Shaping a minibinder for a Treponema 8-oxo-dGTP diphosphatase

The target is 8-oxo-dGTP diphosphatase from Treponema sp. J25: MRPGPLSFFVTSRTVVHSMNTIEVVAAIVYNDAAQILCTLRSHAMHNGGLWEFPGGKIEKGENPCEALQRELREELGIEVTLEKTPYGESQVPHGEAVIHLTAYKAYHRGGTFHLTEHAAYLWLDPAYLSSLRWSPADLPIVQKIYEGAPPFSS

The starting binder has 69 residues: QKRFDFEEFASFKTKGQLEEAIKLAEANGFGNLFQQPKDPEDLKEALETILNLLINRSANKDDDDDDDQ

The two are predicted to dock like this:
């Protein structure tokens, strides 16, 4: 029997289209110095020991802005304002599902950092983002930021 | 100017050496990383991140000096 479009086997493009998609939002948070907030996933978490833009899943009844403000308060203790238009997107496999990440630019407005899930945070000049080991879902966003910034002459 | 002995960072074997590396990182503006990690593996990843950042800064300065010759 060919694993195919008539069954729930994960062996074809048709089956991949029917995979569950996990909708995730992330914030590219800028401070007044134009540095970007990067957060380190604890090694105890899935994809642990990798850097990411902070965020999480959209809960029932939330729009992306509500989800991001909630996640940033809960995970980091900070307040932001968000751009309404997505900056970029990515899709990566995650087991039998696909993670669809949508990233929004945000601007730090207040709060005192209190990490509940992340192991560390860093305010980093965009020119150095490639020095971090990024979660796979965040890499396309990092690349877009890097390509959009003027290159520094050496 | 701030210059780091990369071999000293790579050879950390005790808590005392790790604490000194944290002080050097703080002097270079990376101190927030070391205030949060409590798990040894998370601390190791944060330290490796700092070392890579410091190397990238030093390499860029050296390249600029050489190019002016």
């Amino acid at each position: 029997m060919r694993p195919g479009p008539l069954s729930f086997f994960v062996t074809s493009r048709t089956v991949v289209h029917s995979m569950n998609t996990i909708e995730v939002v992330a914030a590219i948070v800028y401070n007044d110095a134009a540095q970007i907030l990067c957060t380190l996933r604890s090694h105890a978490m899935h994809n642990g020991g990798l850097w990411e833009f902070p965020g999480g899943k959209i809960e029932k009844g939330e729009n992306p802005c509500e989800a991001l403000q909630r996640e940033l308060r809960e995970e980091l203790g900070i307040e932001v304002t968000l751009e309404k238009t997505p900056y970029g997107e990515s899709q990566v496999p995650h087991g039998e599902a696909v993670i669809h990440l949508t990233a929004y630019k945000a601007y730090h407005r207040g709060g005192t950092f209190h990490l509940t899930e992340h192991a560390a945070y860093l305010w980093l000049d965009p020119a150095y983002l490639s020095s971090l080991r990024w979660s796979p879902a965040d890499l396309p966003i990092v690349q877009k930021i890097y390509e959009g910034a003027p290159p520094f002459s050496s | 100017q701030k210059r780091f002995d990369f071999e000293e960072f790579a050879s950390f074997k005790t808590k005392g050496q790790l604490e000194e590396a944290i002080k050097l990182a703080e002097a270079n503006g990376f101190g927030n990383l070391f205030q949060q990690p409590k798990d040894p593996e998370d601390l190791k990843e944060a330290l490796e991140t700092i070392l890579n950042l410091l190397i990238n800064r030093s390499a860029n300065k050296d390249d600029d000096d050489d190019d002016d010759q």

The binder's third helix lies across a site running from target His43, past Trp51 and Arg133, to Tyr128, while a short strand and its flanking loops sit beside target Ala119 to Leu122. All structures and binding effects here are computed, not measured. Each step alters the parent, the best design so far.

1. What does T49I/N56Q/R57I do, given that Thr49 and Asn56 hydrogen-bond to target Trp51 and Ser131, and Arg57 rests on target Tyr128? The variant is predicted to bind more weakly and has no reliable pose. Isoleucine cannot make threonine's hydrogen bond, which may contribute.

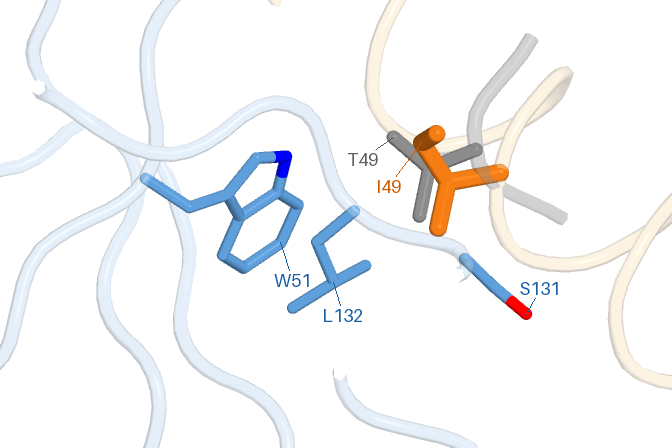
T49I near target Trp51 and Ser131, with the old side chain gray, the new orange and target residues blue. Here and below, any dashes link polar atoms that lie close in one sampled model; the discussion ignores those that don't recur across predictions.

2. How does D42W/L53I/N60T fare? Asp42 hydrogen-bonds to target Ser42 and the His43 backbone, Leu53 contacts target Leu124 and Ser131, and Asn60 grazes target Tyr128. Predicted binding weakens. The placement is uncertain, but tryptophan may be too bulky for aspartate's polar niche.

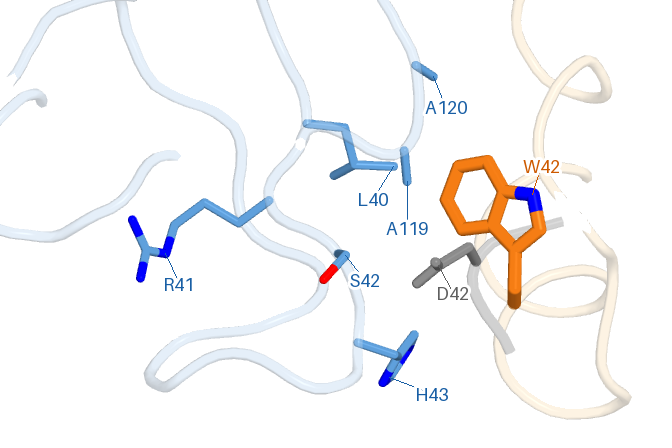
D42W near target Ser42, His43 and Ala119.

3. What about N32H/D39L/E45N? Asn32 contacts target Tyr121, Asp39 brushes target His43, and Glu45 lies on target Leu40 and Gly49 while pairing with Arg133. This design is expected to bind more weakly. No dependable pose emerges; the shorter Asn45 might leave that patch uncovered.

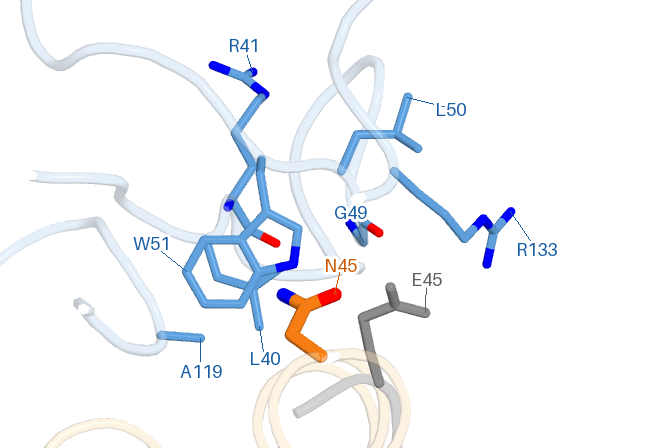
E45N overlaid on the parent's pose, near target Leu40, Gly49 and Arg133.

4. Does N56K/D67E matter, when Asn56 bonds to target Ser131 and Asp67 has no lasting contact? Predicted binding is about the same, and the parent stays. Lys56 lies against target Tyr128 and Ser131, perhaps offsetting the lost hydrogen bond.

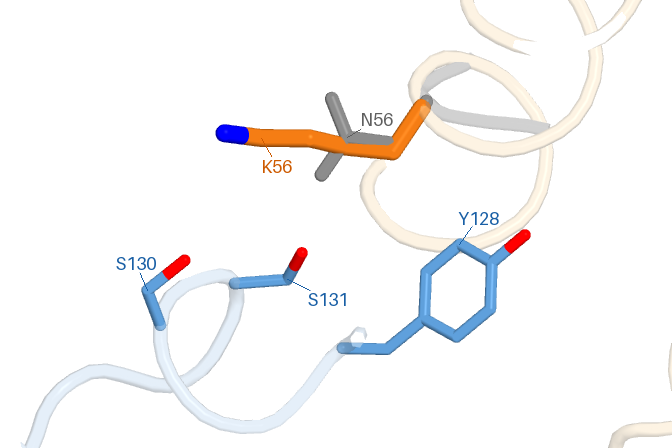
N56K near target Tyr128 and Ser131.

5. What follows from D42L/E45Q/D67R, which replaces the acids facing target Ser42 and Arg133, plus one in the free tail? Weaker binding is predicted, without a trustworthy pose. Losing Asp42's hydrogen bonds or Glu45's salt bridge could be responsible.

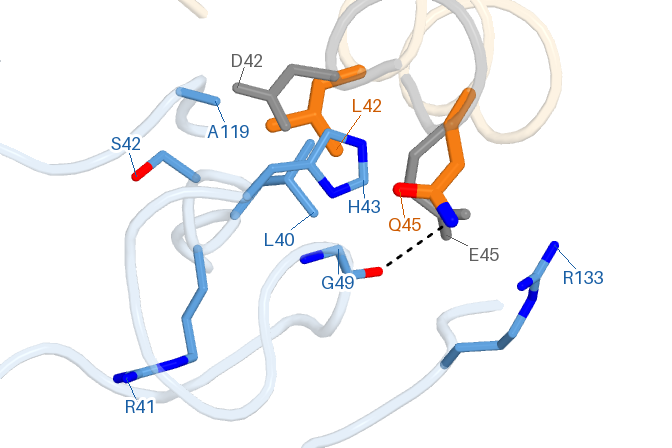
D42L/E45Q near target Ser42, His43 and Arg133.

6. What does E45Y/N52D do, where Glu45 pairs with target Arg133 and Asn52 skims target Ser131? The variant is predicted to bind more tightly and becomes the parent. Tyr45 covers target Leu40, His43, Gly48 and Gly49, while Asp52 forms a salt bridge with Arg133. Binder Asp42 gains packing on target His43 but loses its bond to Ser42. The changes plausibly cooperate, with the ring covering more surface and the new acid preserving the charge pairing.

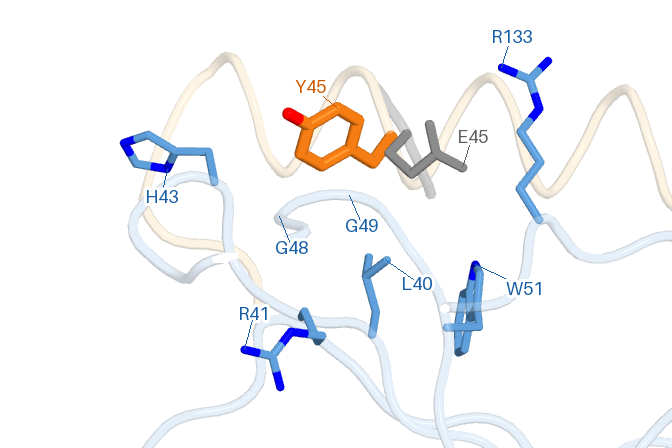
E45Y near target Leu40, His43, Gly48 and Gly49.

7. How does F30V/N32I/N60R compare? Phe30 rests on target Leu122, while Asn32 and Asn60 graze target Tyr121 and Tyr128. Modelled binding is weaker. Val30 meets target Tyr128, Ile32 pairs backbones with target Trp123, and Arg60 reaches target Ala127, Tyr128 and Phe152, but Leu33 leaves target Trp51. Losing the Phe30 ring may outweigh the added contacts.

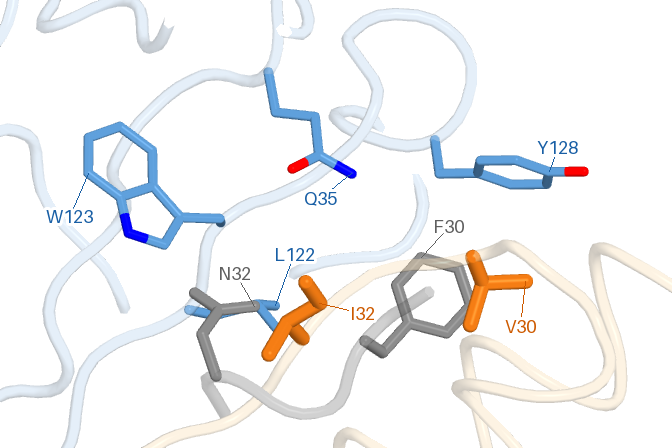
F30V/N32I near target Leu122, Trp123 and Tyr128, with the parent overlaid on the new pose.

8. What happens with N32G/Q36V? Asn32 brushes target Tyr121; Gln36 contacts target Ala120 and Tyr121, bonding to the latter's backbone. The pair is predicted to weaken binding. Gly32 bonds to the target Trp123 backbone, but Val36 holds no steady contact and Leu33 leaves target Trp51. Valine probably lacks the reach and polarity needed here.

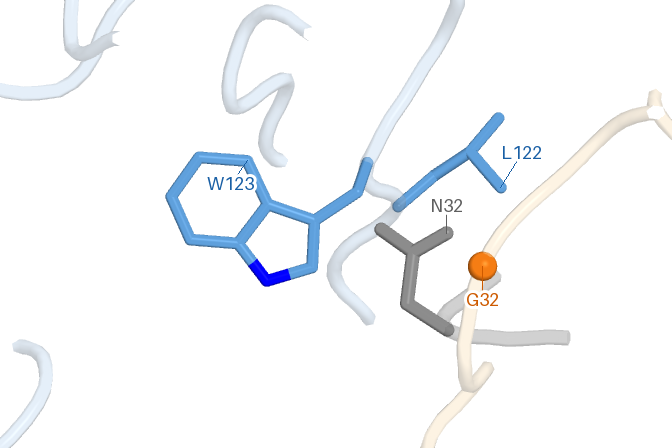
N32G near target Leu122 and Trp123, with the parent overlaid on the new pose.

9. What of P37S/N60R, at residues that only skim target Ala119 and Tyr128? Computed binding hardly moves, so neither change is kept. Ser37 pairs backbones with target Ala119, and Arg60 lies on target Tyr128 and bonds to Tyr146. Binder residues 30, 32 and 36 also gain backbone bonds, so the contacts do not explain the flat result.

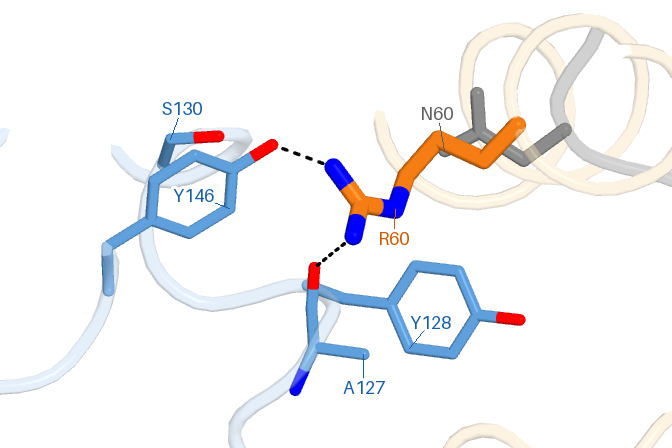
N60R near target Tyr128 and Tyr146.

10. How does N32F/E41Q/D42R fare? Asn32 grazes target Tyr121, Glu41 leans on target His43, and Asp42 bonds to that histidine while touching target Ser42 and Ala119. The variant is predicted to bind far more weakly and cannot be placed reliably. A long, positive arginine probably suits the aspartate's niche poorly.

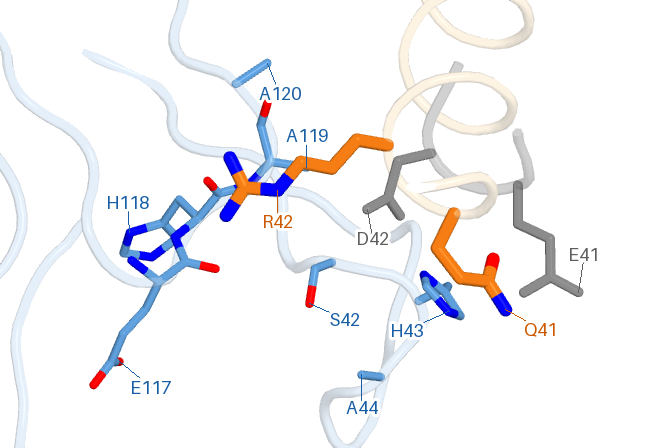
D42R/E41Q overlaid on the parent's pose, near target Ser42, His43 and Ala119.

11. And L33F/D42Y/D64S, where Leu33 touches target Trp51, Asp42 holds target His43 and Asp64 has no steady partner? Predicted binding falls sharply, leaving no credible pose. Either new ring could crowd the interface, and Asp42's hydrogen bonds are probably missed.

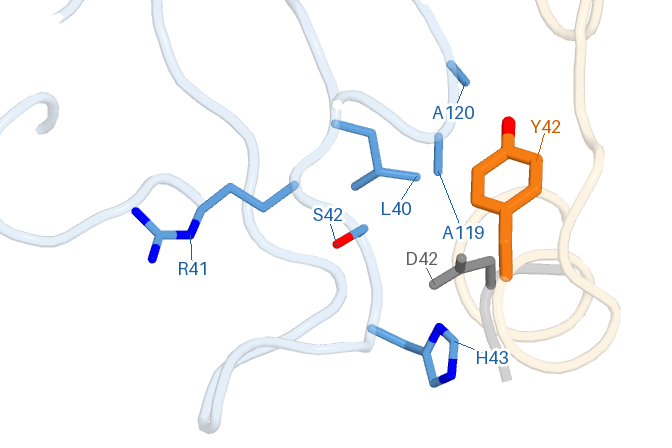
D42Y near target Ser42, His43 and Ala119.

12. What does F30S/Q36M/E48Q bring? Phe30 contacts target Leu122, Gln36 bonds to target Tyr121, and Glu48 pairs with target Arg133. The design is expected to bind more weakly. Ser30 makes only glancing contacts, Met36 disengages, and Gln48 touches Arg133 without a salt bridge. Any of these losses could matter.

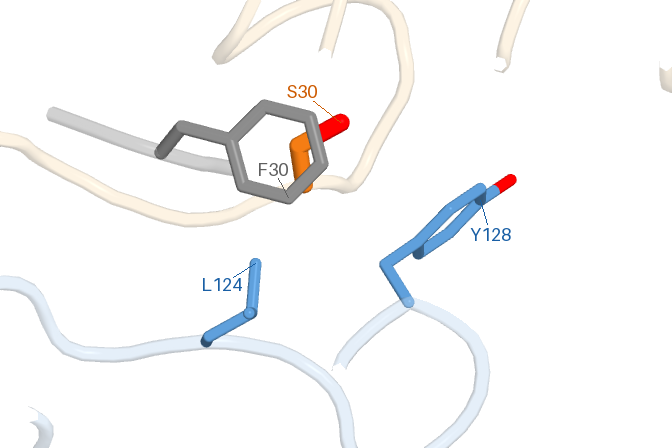
F30S near target Leu124 and Tyr128, with the parent overlaid on the new pose.

13. What comes of F30L/L33V/E41N, at residues resting on target Leu122, Trp51 and His43, respectively? The prediction is weaker binding. Leu30 just reaches target Tyr128, Val33 meets target Leu122, and Asn41 stays on target His43. The smaller side chains may fill the interface less well.

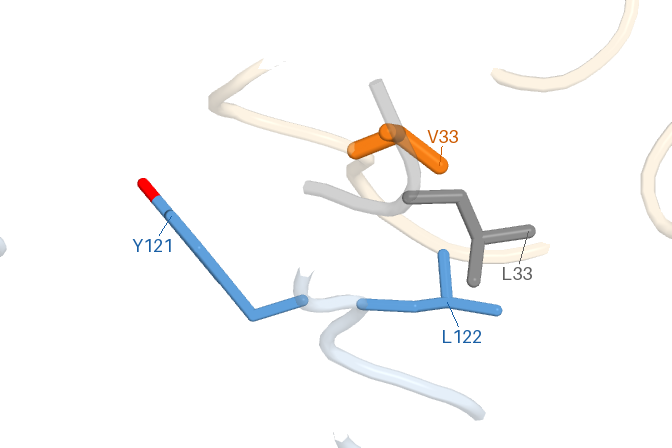
L33V near target Tyr121 and Leu122, with the parent overlaid on the new pose.

14. Does N32G/N60R matter, given that these asparagines only brush target Tyr121 and Tyr128? Binding is computed to be weaker. Gly32 still grazes Tyr121, while Arg60 contacts Tyr128 and bonds to the target Ala127 backbone. These contacts offer no explanation, though glycine may make the loop too flexible.

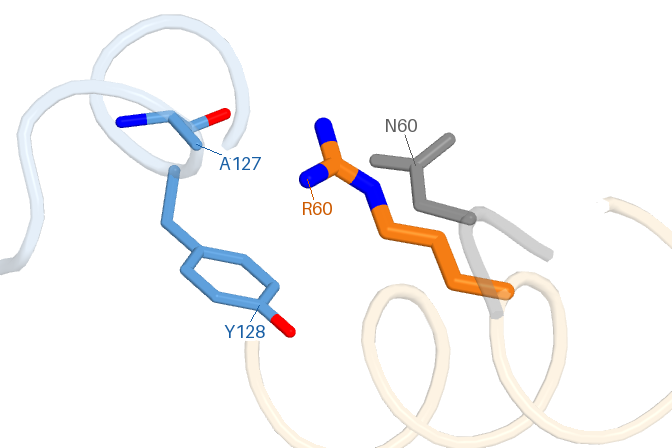
N60R near target Ala127 and Tyr128.

15. What does F34R/Q35A/A46V do at three binder positions without steady target contact? This design is predicted to bind far more tightly and becomes the parent. Arg34 lies on target Tyr121 and pairs backbones with it. Ala35 and Val46 lightly touch target Ala119 and Ala120, with Val46 also near Leu40. Binder Asn32 now bonds to target Gln35 and Trp123, and Phe30 meets target Leu124, although Leu33 leaves target Trp51 and Asp42 loses some contact with target His43. Better pairing of the binder and target strands is a plausible cause, but no single change can take the credit.

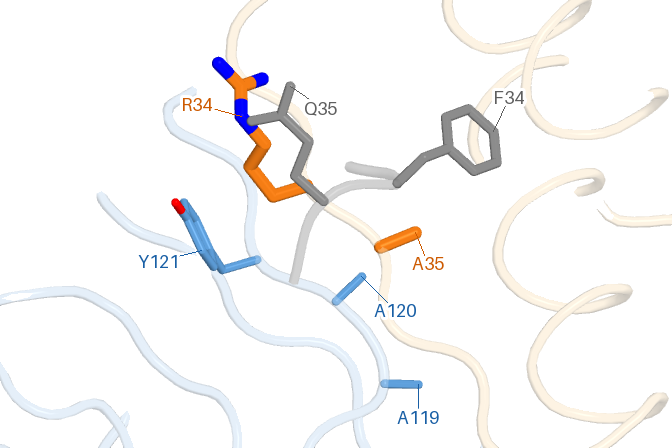
F34R/Q35A near target Ala119, Ala120 and Tyr121, with the earlier binder overlaid on the new pose.

16. How does Q36V/P37S/N60R compare? Gln36 bonds to the backbone at target Leu115 and Ala119, Pro37 skims Ala119, and Asn60 has no steady partner. Much weaker binding is predicted. Val36 and Ser37 both bond to target Ala119 and Arg60 meets target Tyr128, but the Leu115 bond disappears, as do those from Asn32 to target Gln35 and Tyr45 to target His43. Since P37S/N60R is neutral on the earlier parent, suspicion falls on valine, whose side chain cannot hydrogen-bond.

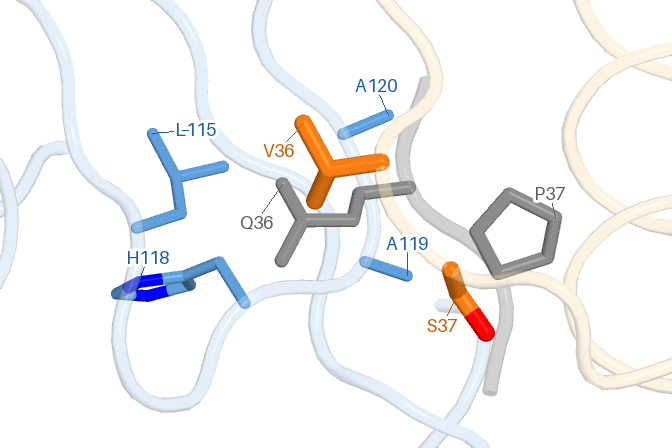
Q36V/P37S near target Leu115 and Ala119.

17. What about V46A/R57A, where Val46 grazes target Leu40, Ala119 and Ala120, and Arg57 lies on target Tyr128? The variant is predicted to bind far more weakly. Ala46 and Ala57 scarcely reach Leu40 and Tyr128, and Gln36 loses its bond to target Leu115. Either truncation may unsettle the way the helix sits.

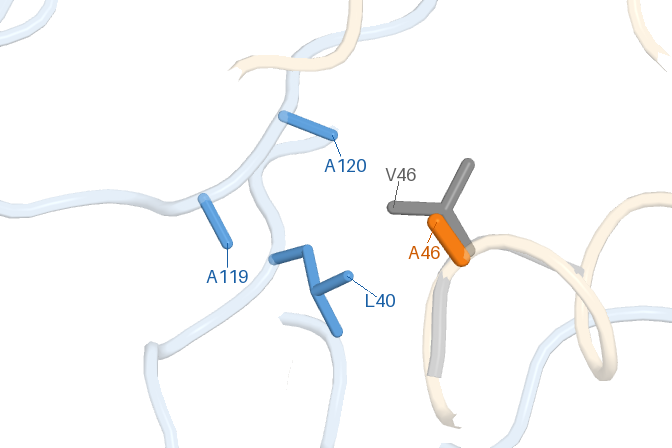
V46A near target Leu40, Ala119 and Ala120.

The best design comes from step 15, carries F34R/Q35A/E45Y/A46V/N52D, and is predicted to bind far more tightly than the start, with a confidently modelled interface: QKRFDFEEFASFKTKGQLEEAIKLAEANGFGNLRAQPKDPEDLKYVLETILDLLINRSANKDDDDDDDQ

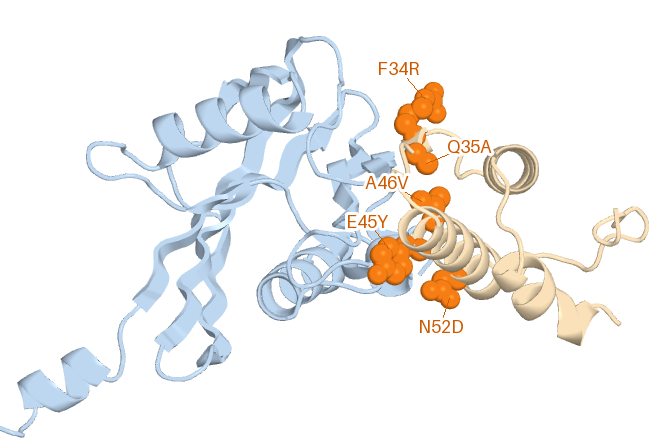
The final complex, with the target pale blue, the binder pale orange and changed side chains as orange spheres.

Along the binder's helix, the predictions favor a small acid at 42 against target Ser42 and His43, tyrosine at 45 over target Leu40 and Gly49, and acids at 48 and 52 for target Arg133. They also favor keeping Val46, Thr49 for its bond to target Trp51, Leu53 on target Leu124, and Arg57 on target Tyr128. Position 56 appears to accept asparagine or lysine.

Around the binder's strand, they favor backbone pairing with target Ala119, Tyr121 and Trp123, supported by aromatic Phe30, polar Asn32, hydrophobic Leu33, Arg34 with Ala35, and the long amide of Gln36. Replacing Asp42 or Gln36, shrinking Phe30, or trimming positions 46 and 57 together is best avoided, and the extra contacts of Arg60 come with no predicted gain. Because the changes come in groups, each single-position preference remains an inference.